# Tuning a minibinder against UPF0201 protein AYL29_010580

The target is UPF0201 protein AYL29_010580, from unclassified Candidatus Bathyarchaeota.

Target sequence: MSETCKVRVYAELNPTEDRSKVEKAMHSIVPSAEIRLVEEPGFRYLIGEAEGLDALKRLKAMLEARRIRDAARAVLLRWMESNRVVMYFNKQAAYMGRISFSEPSGESPLGPIRVEVETENPRSVIDWLTSKSGST

Starting minibinder, 89 residues: MKRLRVVSVEIEVDRQGFPFLKLTFEDEDGNRTVADASFWEDEEIEAALALLRKGRKKIPIEEREVESDDDILEAIRKAREKLLEEARQ

Every structure and binding outcome here is a prediction from a modelled interface, not a measurement.

## The loop after strand 3 and its flanks

The first trial changes the binder's E41→W. Predicted affinity stands far below that of the parent, meaning the best design so far, which here is the starting one. In the parent, this loop glutamate forms a salt bridge with target K21 and a hydrogen bond with target Y95. Tryptophan has no charge to offer the lysine and needs much more room. Either could matter, but the variant cannot be placed reliably on the target, so its contacts are unknown. E41 stays.

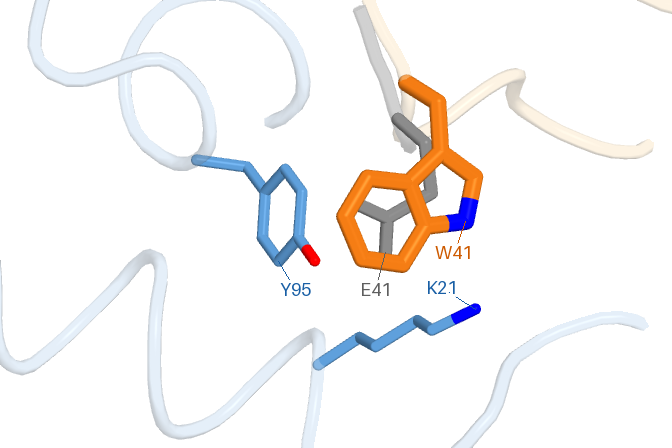
E41→W beside target K21 and Y95, with the old side chain in gray, the new one in orange and target residues in blue. Here and below, any dashes link polar atoms that lie close in one sampled model; the discussion ignores those that don't recur across predictions.

The second trial pairs A35→I with A37→R in strand 3. In the model, the pair appears to impair binding severely. Both alanines lie near target T16, with A37 resting against it and A35 just grazing it. The variant has no dependable bound arrangement. Larger side chains may crowd this close approach, though neither change can be blamed separately, and both are dropped.

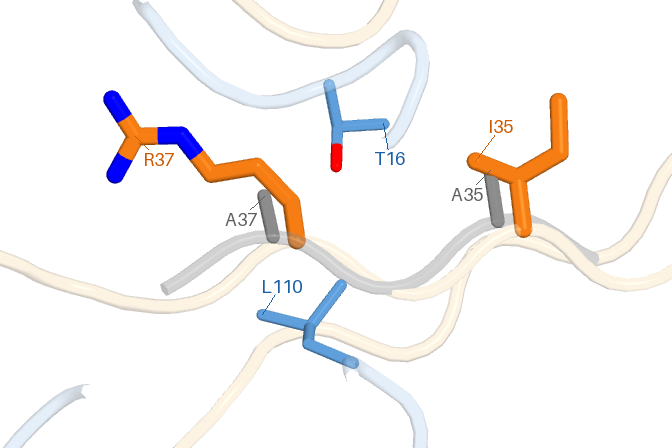
A35→I and A37→R, with target T16 and L110.

Next comes D42→E in helix 1, which leaves predicted affinity for the target essentially unchanged. The aspartate only brushes target M96, and the longer glutamate makes no lasting contact. Neither acid is a natural partner for a greasy methionine, which may be why the choice matters so little. The parent keeps D42.

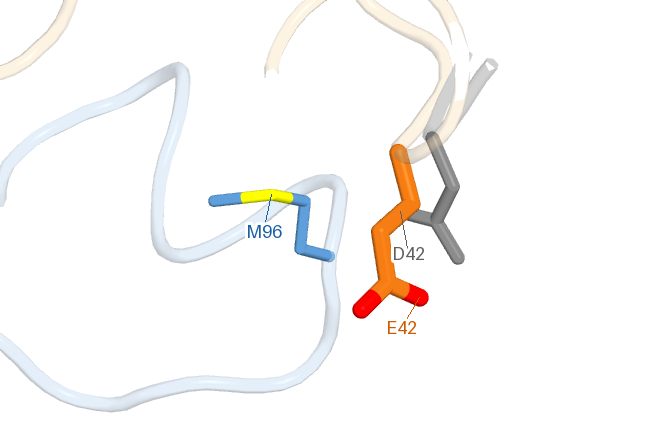
D42→E near target M96.

Back in the loop, the fourth trial makes S38→P. Computed affinity stands far above that of the parent. Serine rests against target Q92; proline keeps that contact and also reaches target E17 and L110. Elsewhere, binder Q16 loses its packing against target N90. Proline's ring offers more nonpolar surface and restricts the backbone, so it plausibly both fills space and holds the loop in a useful shape. This design becomes the parent.

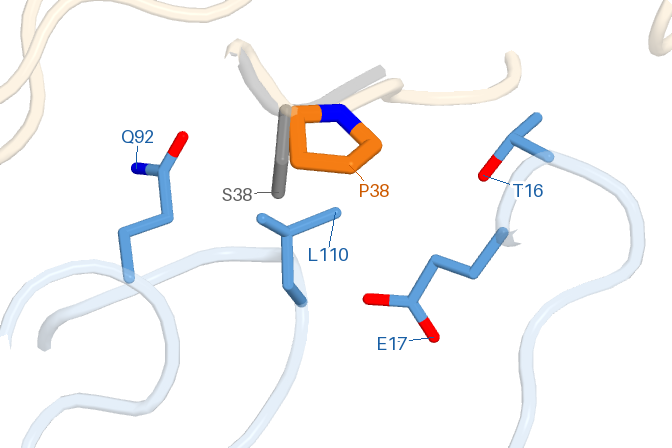
S38→P among target T16, E17, Q92 and L110.

## The strands and the contacts around them

The fifth trial combines Q16→N, in the loop before strand 2, with D69→A in helix 2. Together they appear to have no real effect on predicted binding. Q16 hydrogen bonds to target N90, E107 and the backbone of F101, while the shorter asparagine reaches only E107. Alanine gives up D69's salt bridge with target R44 and its contact with target P15, and binder F18 slips away from target N90. The contacts do not explain why these losses cost so little. Neither change is kept.

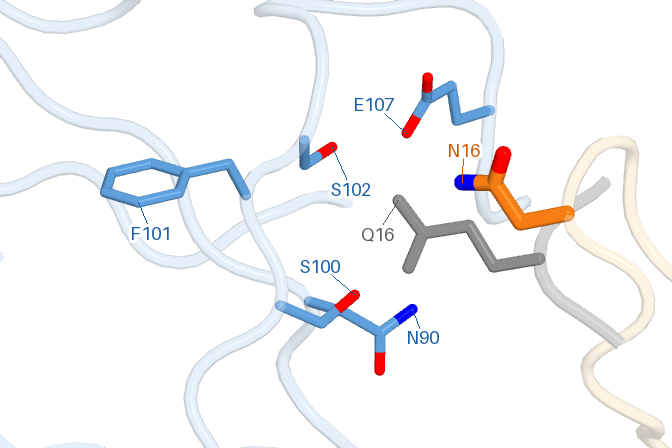
Q16→N, with target N90, S100, F101, S102 and E107.

After D36→Y and D42→L together, predicted affinity for the target is improved. In strand 3, tyrosine does what aspartate did, lying against target P109 and hydrogen bonding through its backbone to target T16. Leucine at 42 still only skims target M96. The backbone of binder P19 gains a hydrogen bond to target Q92, while binder Q16 loses its bond to target N90.

Each change replaces an acid beside a nonpolar target residue, so the benefit may come from a lower cost of shedding water on binding. The trial cannot divide the credit, and both changes pass into the new parent.

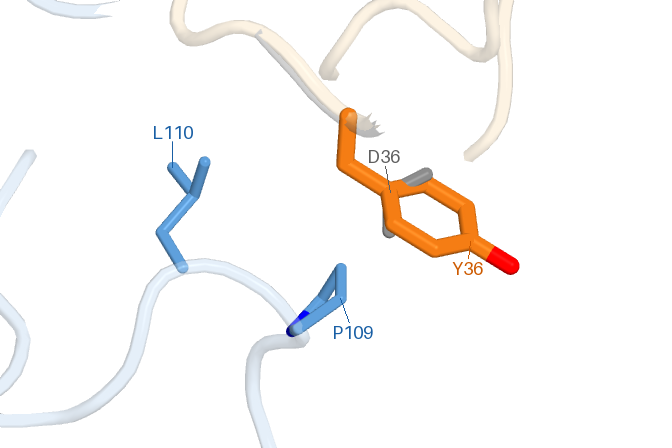
D36→Y beside target P109 and L110.

The seventh trial makes F18→Y in strand 2. Expected affinity stands about level with that of the parent. Phenylalanine contacts target N90, A93 and M96, and tyrosine trades M96 for Q92. The ring seems to serve similarly with or without a hydroxyl, and F18 remains.

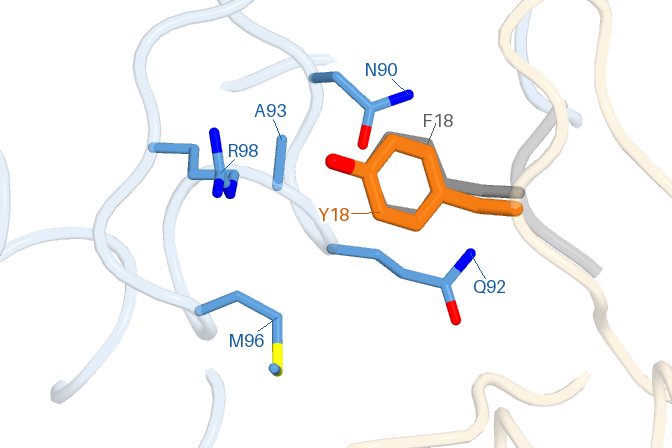
F18→Y, with target N90, Q92, A93, M96 and R98.

The eighth trial joins F18→E with W40→L. The combination appears to impair modelled binding greatly. The parent's W40 spreads across target E17, K21, V22, K91 and Y95, whereas leucine makes only a backbone hydrogen bond to target Q92. Glutamate at 18 exchanges the ring's contacts for one with target Q92 and a salt bridge to target R98.

The surroundings shift too. Binder Y36 gains target L110 and binder F39 moves against target E17 and K21, but binder A37, P38 and D69 lose their respective links to target T16, Q92 and R44. Losing tryptophan's broad face is a likely cause, although that change is never tested alone. The parent stays as it is.

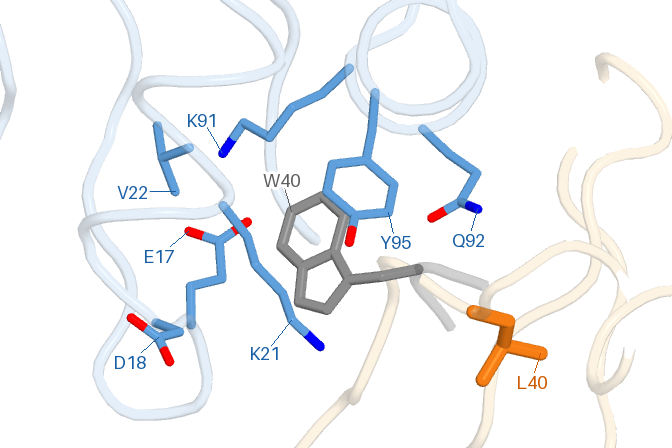
W40→L among target E17, D18, K21, V22, K91, Q92 and Y95.

With F20→Y, further along strand 2, computed affinity for the target is about unchanged. Either ring sits against target P109. Aromatic faces pair well with proline, and the added hydroxyl finds no target partner. F20 is retained.

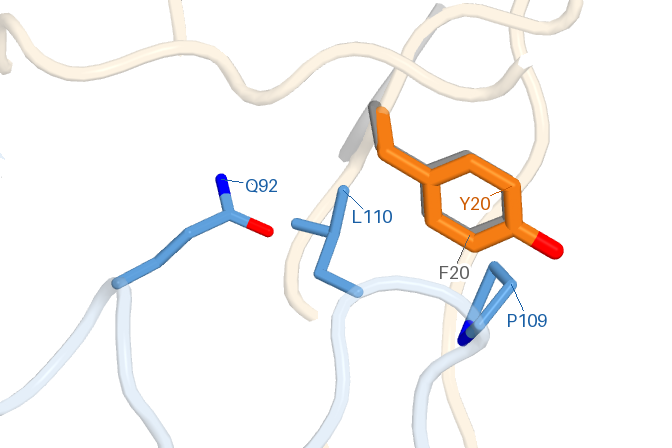
F20→Y, with target Q92, P109 and L110.

## The two contact loops and their neighbours

The tenth trial alters both loops, with Q16→Y and E41→F. Predicted affinity stands below that of the parent. Tyrosine at 16 leans on target E107 and keeps the hydrogen bond to it, but loses glutamine's bonds to target S100 and the F101 backbone. Phenylalanine at 41 touches target K21 without the salt bridge or the bond to target Y95. Binder D14 also parts from target S108.

Ring contacts seem a poor exchange for these polar ones. The first trial points suspicion at position 41, but both changes could contribute, and neither is carried forward.

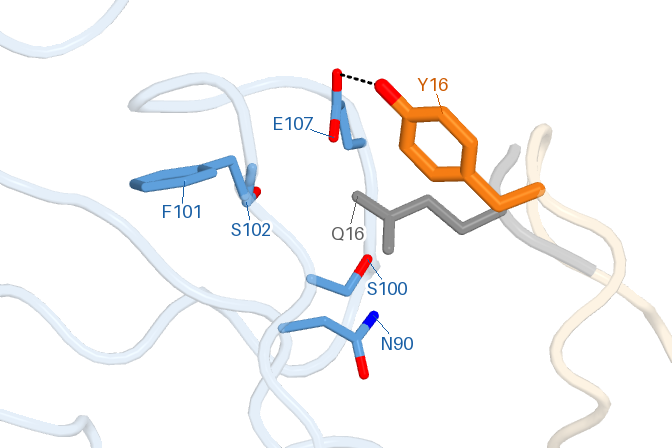
Q16→Y, with target N90, S100, F101, S102 and E107.

The next change, F39→L, appears to improve predicted binding. Before and after, position 39 meets the target through a backbone hydrogen bond to Q92. The differences show up in its neighbours: binder E41 now nestles against target Y95, and binder L42 settles onto target M96. The smaller side chain may let the loop and the start of helix 1 seat more closely. L39 joins the parent.

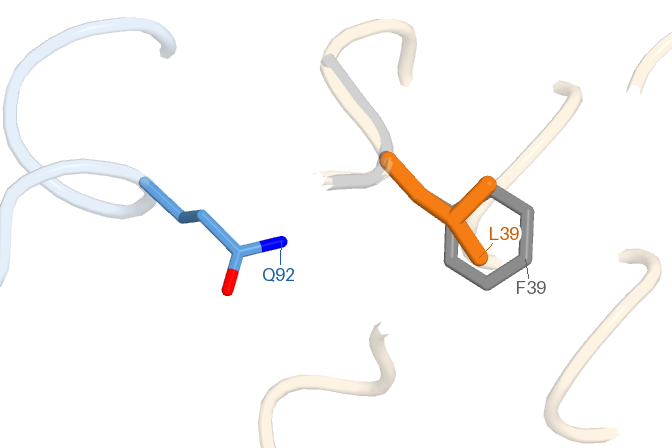
F39→L beside target Q92.

The twelfth trial, R15→Y, leaves expected affinity for the target much the same. Arginine and tyrosine both lie along target E107, and binder I72 picks up a contact with target P15. Despite their opposite charges, the arginine forms no salt bridge with E107 in the model, which may explain why a neutral ring can stand in. The parent keeps R15.

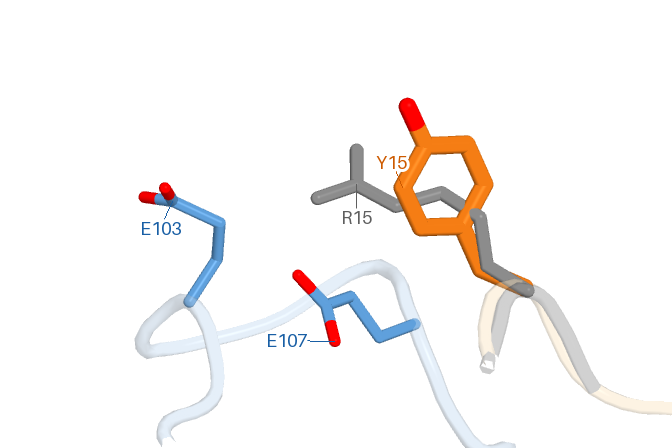
R15→Y near target E103 and E107.

After P19→H in strand 2, modelled affinity stands roughly level with that of the parent. The hydrogen bond to target Q92 comes from the backbone and survives the swap. Binder F20 gains contacts with target Q92 and L110, as does binder I72 with target P15. Meanwhile, binder D14 loses target N90 and S108, and binder R15 loses target E107. The gains and losses may simply cancel, and P19 stays.

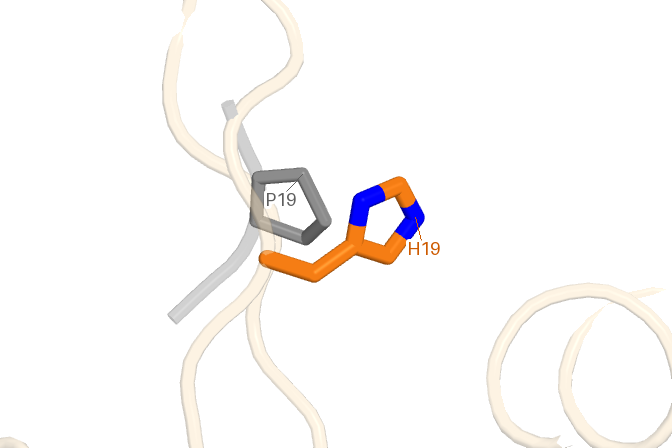
P19→H, with no target residue close enough to be drawn.

The fourteenth trial makes L39→Y, which appears to impair predicted binding sharply. The backbone bond to target Q92 persists, but binder W40 loses target V22. Binder E41 loses both its hydrogen bond and its packing with target Y95, bonding to the backbone of target D18 instead. A new backbone-to-backbone bond between binder R15 and target E107 evidently does not compensate.

Size alone is an incomplete explanation, since the similar phenylalanine occupies this position in earlier parents. The ring may carry some cost and the hydroxyl may add to it, unsettling the neighbouring side chains. L39 is kept.

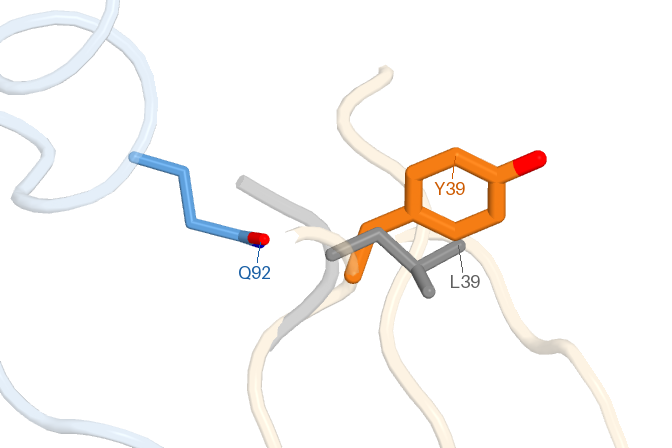
L39→Y beside target Q92.

## Helix 2 and the region around strand 2

The fifteenth trial combines R15→K with I72→D. Computed affinity for the target is greatly reduced. Lysine keeps the contact with target E107 and adds a backbone-to-backbone hydrogen bond to it. In helix 2, isoleucine presses against target T16, while aspartate has no stable partner on the target. Farther off, binder E41 again leaves target Y95 for the D18 backbone, and binder L42 comes away from target M96.

Since position 15 tolerates tyrosine, the likelier cause is the charge placed in the nonpolar cluster around target T16, though the trial does not isolate it. Both changes are discarded.

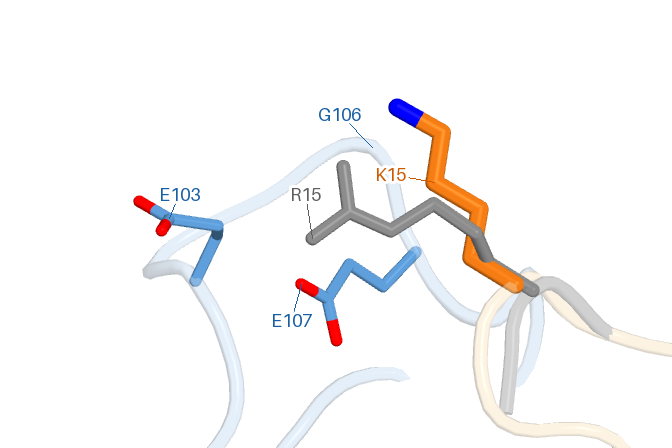
R15→K, with target E103, G106 and E107.

After D70→E, also in helix 2, predicted affinity stands about level with that of the parent. Neither acid engages the target consistently, so an extra methylene probably has little to act on. Binder L42 loses its contact with target M96 at no evident cost. D70 remains.

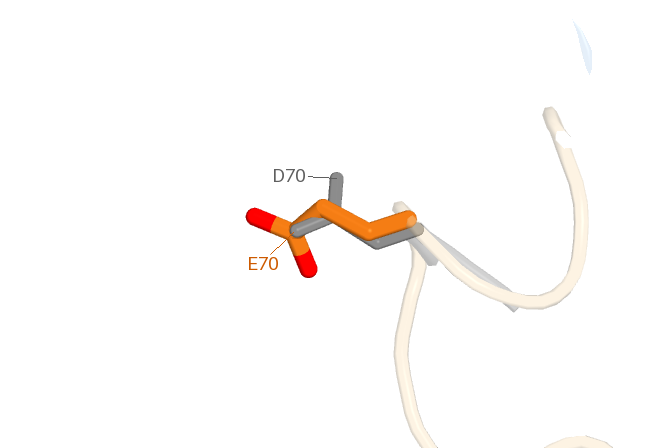
D70→E, with no target residue near enough to be shown.

The seventeenth trial makes F18→H, which appears to have little or no effect on modelled binding. In this parent, phenylalanine touches target Q92 and A93, while histidine touches N90 and A93. Alongside the tyrosine result, this suggests that the site accepts flat rings of quite different polarity. The parent keeps F18.

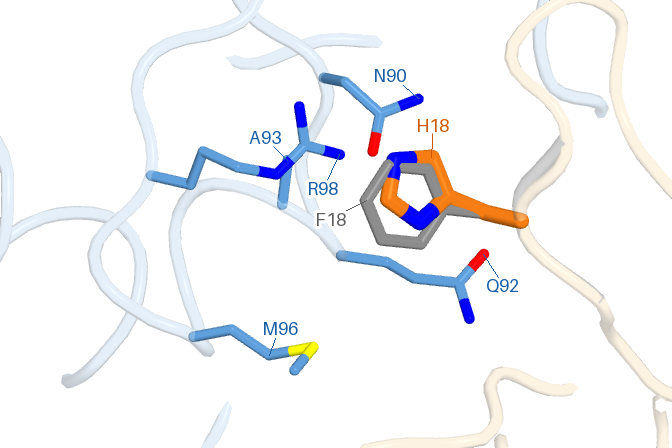
F18→H, with target N90, Q92, A93, M96 and R98.

## The whole interface

The best design overall is the parent formed in the eleventh trial. It carries D36→Y, S38→P, F39→L and D42→L, its modelled interface is confident, and its predicted affinity stands far above that of the start.

Final sequence: MKRLRVVSVEIEVDRQGFPFLKLTFEDEDGNRTVAYAPLWELEEIEAALALLRKGRKKIPIEEREVESDDDILEAIRKAREKLLEEARQ

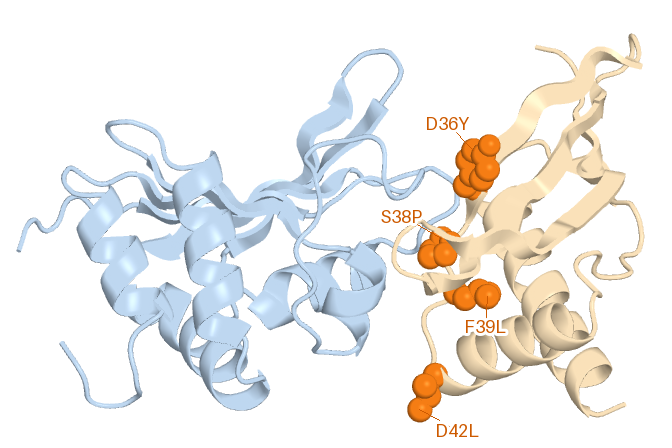
The final complex, with the target in pale blue, the binder in pale orange and the side chains that differ from the start as orange spheres.

The predictions favor careful fitting of binder positions 36 to 42, where all the retained changes lie. They prefer proline at 38, against target E17, Q92 and L110, and leucine over either phenylalanine or tyrosine at 39. Tyrosine at 36 and leucine at 42 are favored as a pair over acids beside target P109 and M96. The best models also keep a broad tryptophan at 40 and a glutamate at 41 that reaches target K21 and Y95.

Around target T16, the favored designs have small alanines at binder positions 35 and 37, backed by nonpolar I72, L73 and I76. Rings suit binder positions 18 and 20, with some freedom in which ring. Binder Q16 supplies hydrogen bonds near target S100 and E107, although asparagine is tolerated there together with alanine at 69. Single changes at 15, 19 and 70 make little difference.

The predictions argue most directly against tyrosine at 39 and tryptophan at 41. With less certainty, because the changes come in pairs, they also disfavor bulk at 35 and 37, rings at 16 and 41, an acid at 18 with a smaller residue at 40, and an acid at 72 with lysine at 15.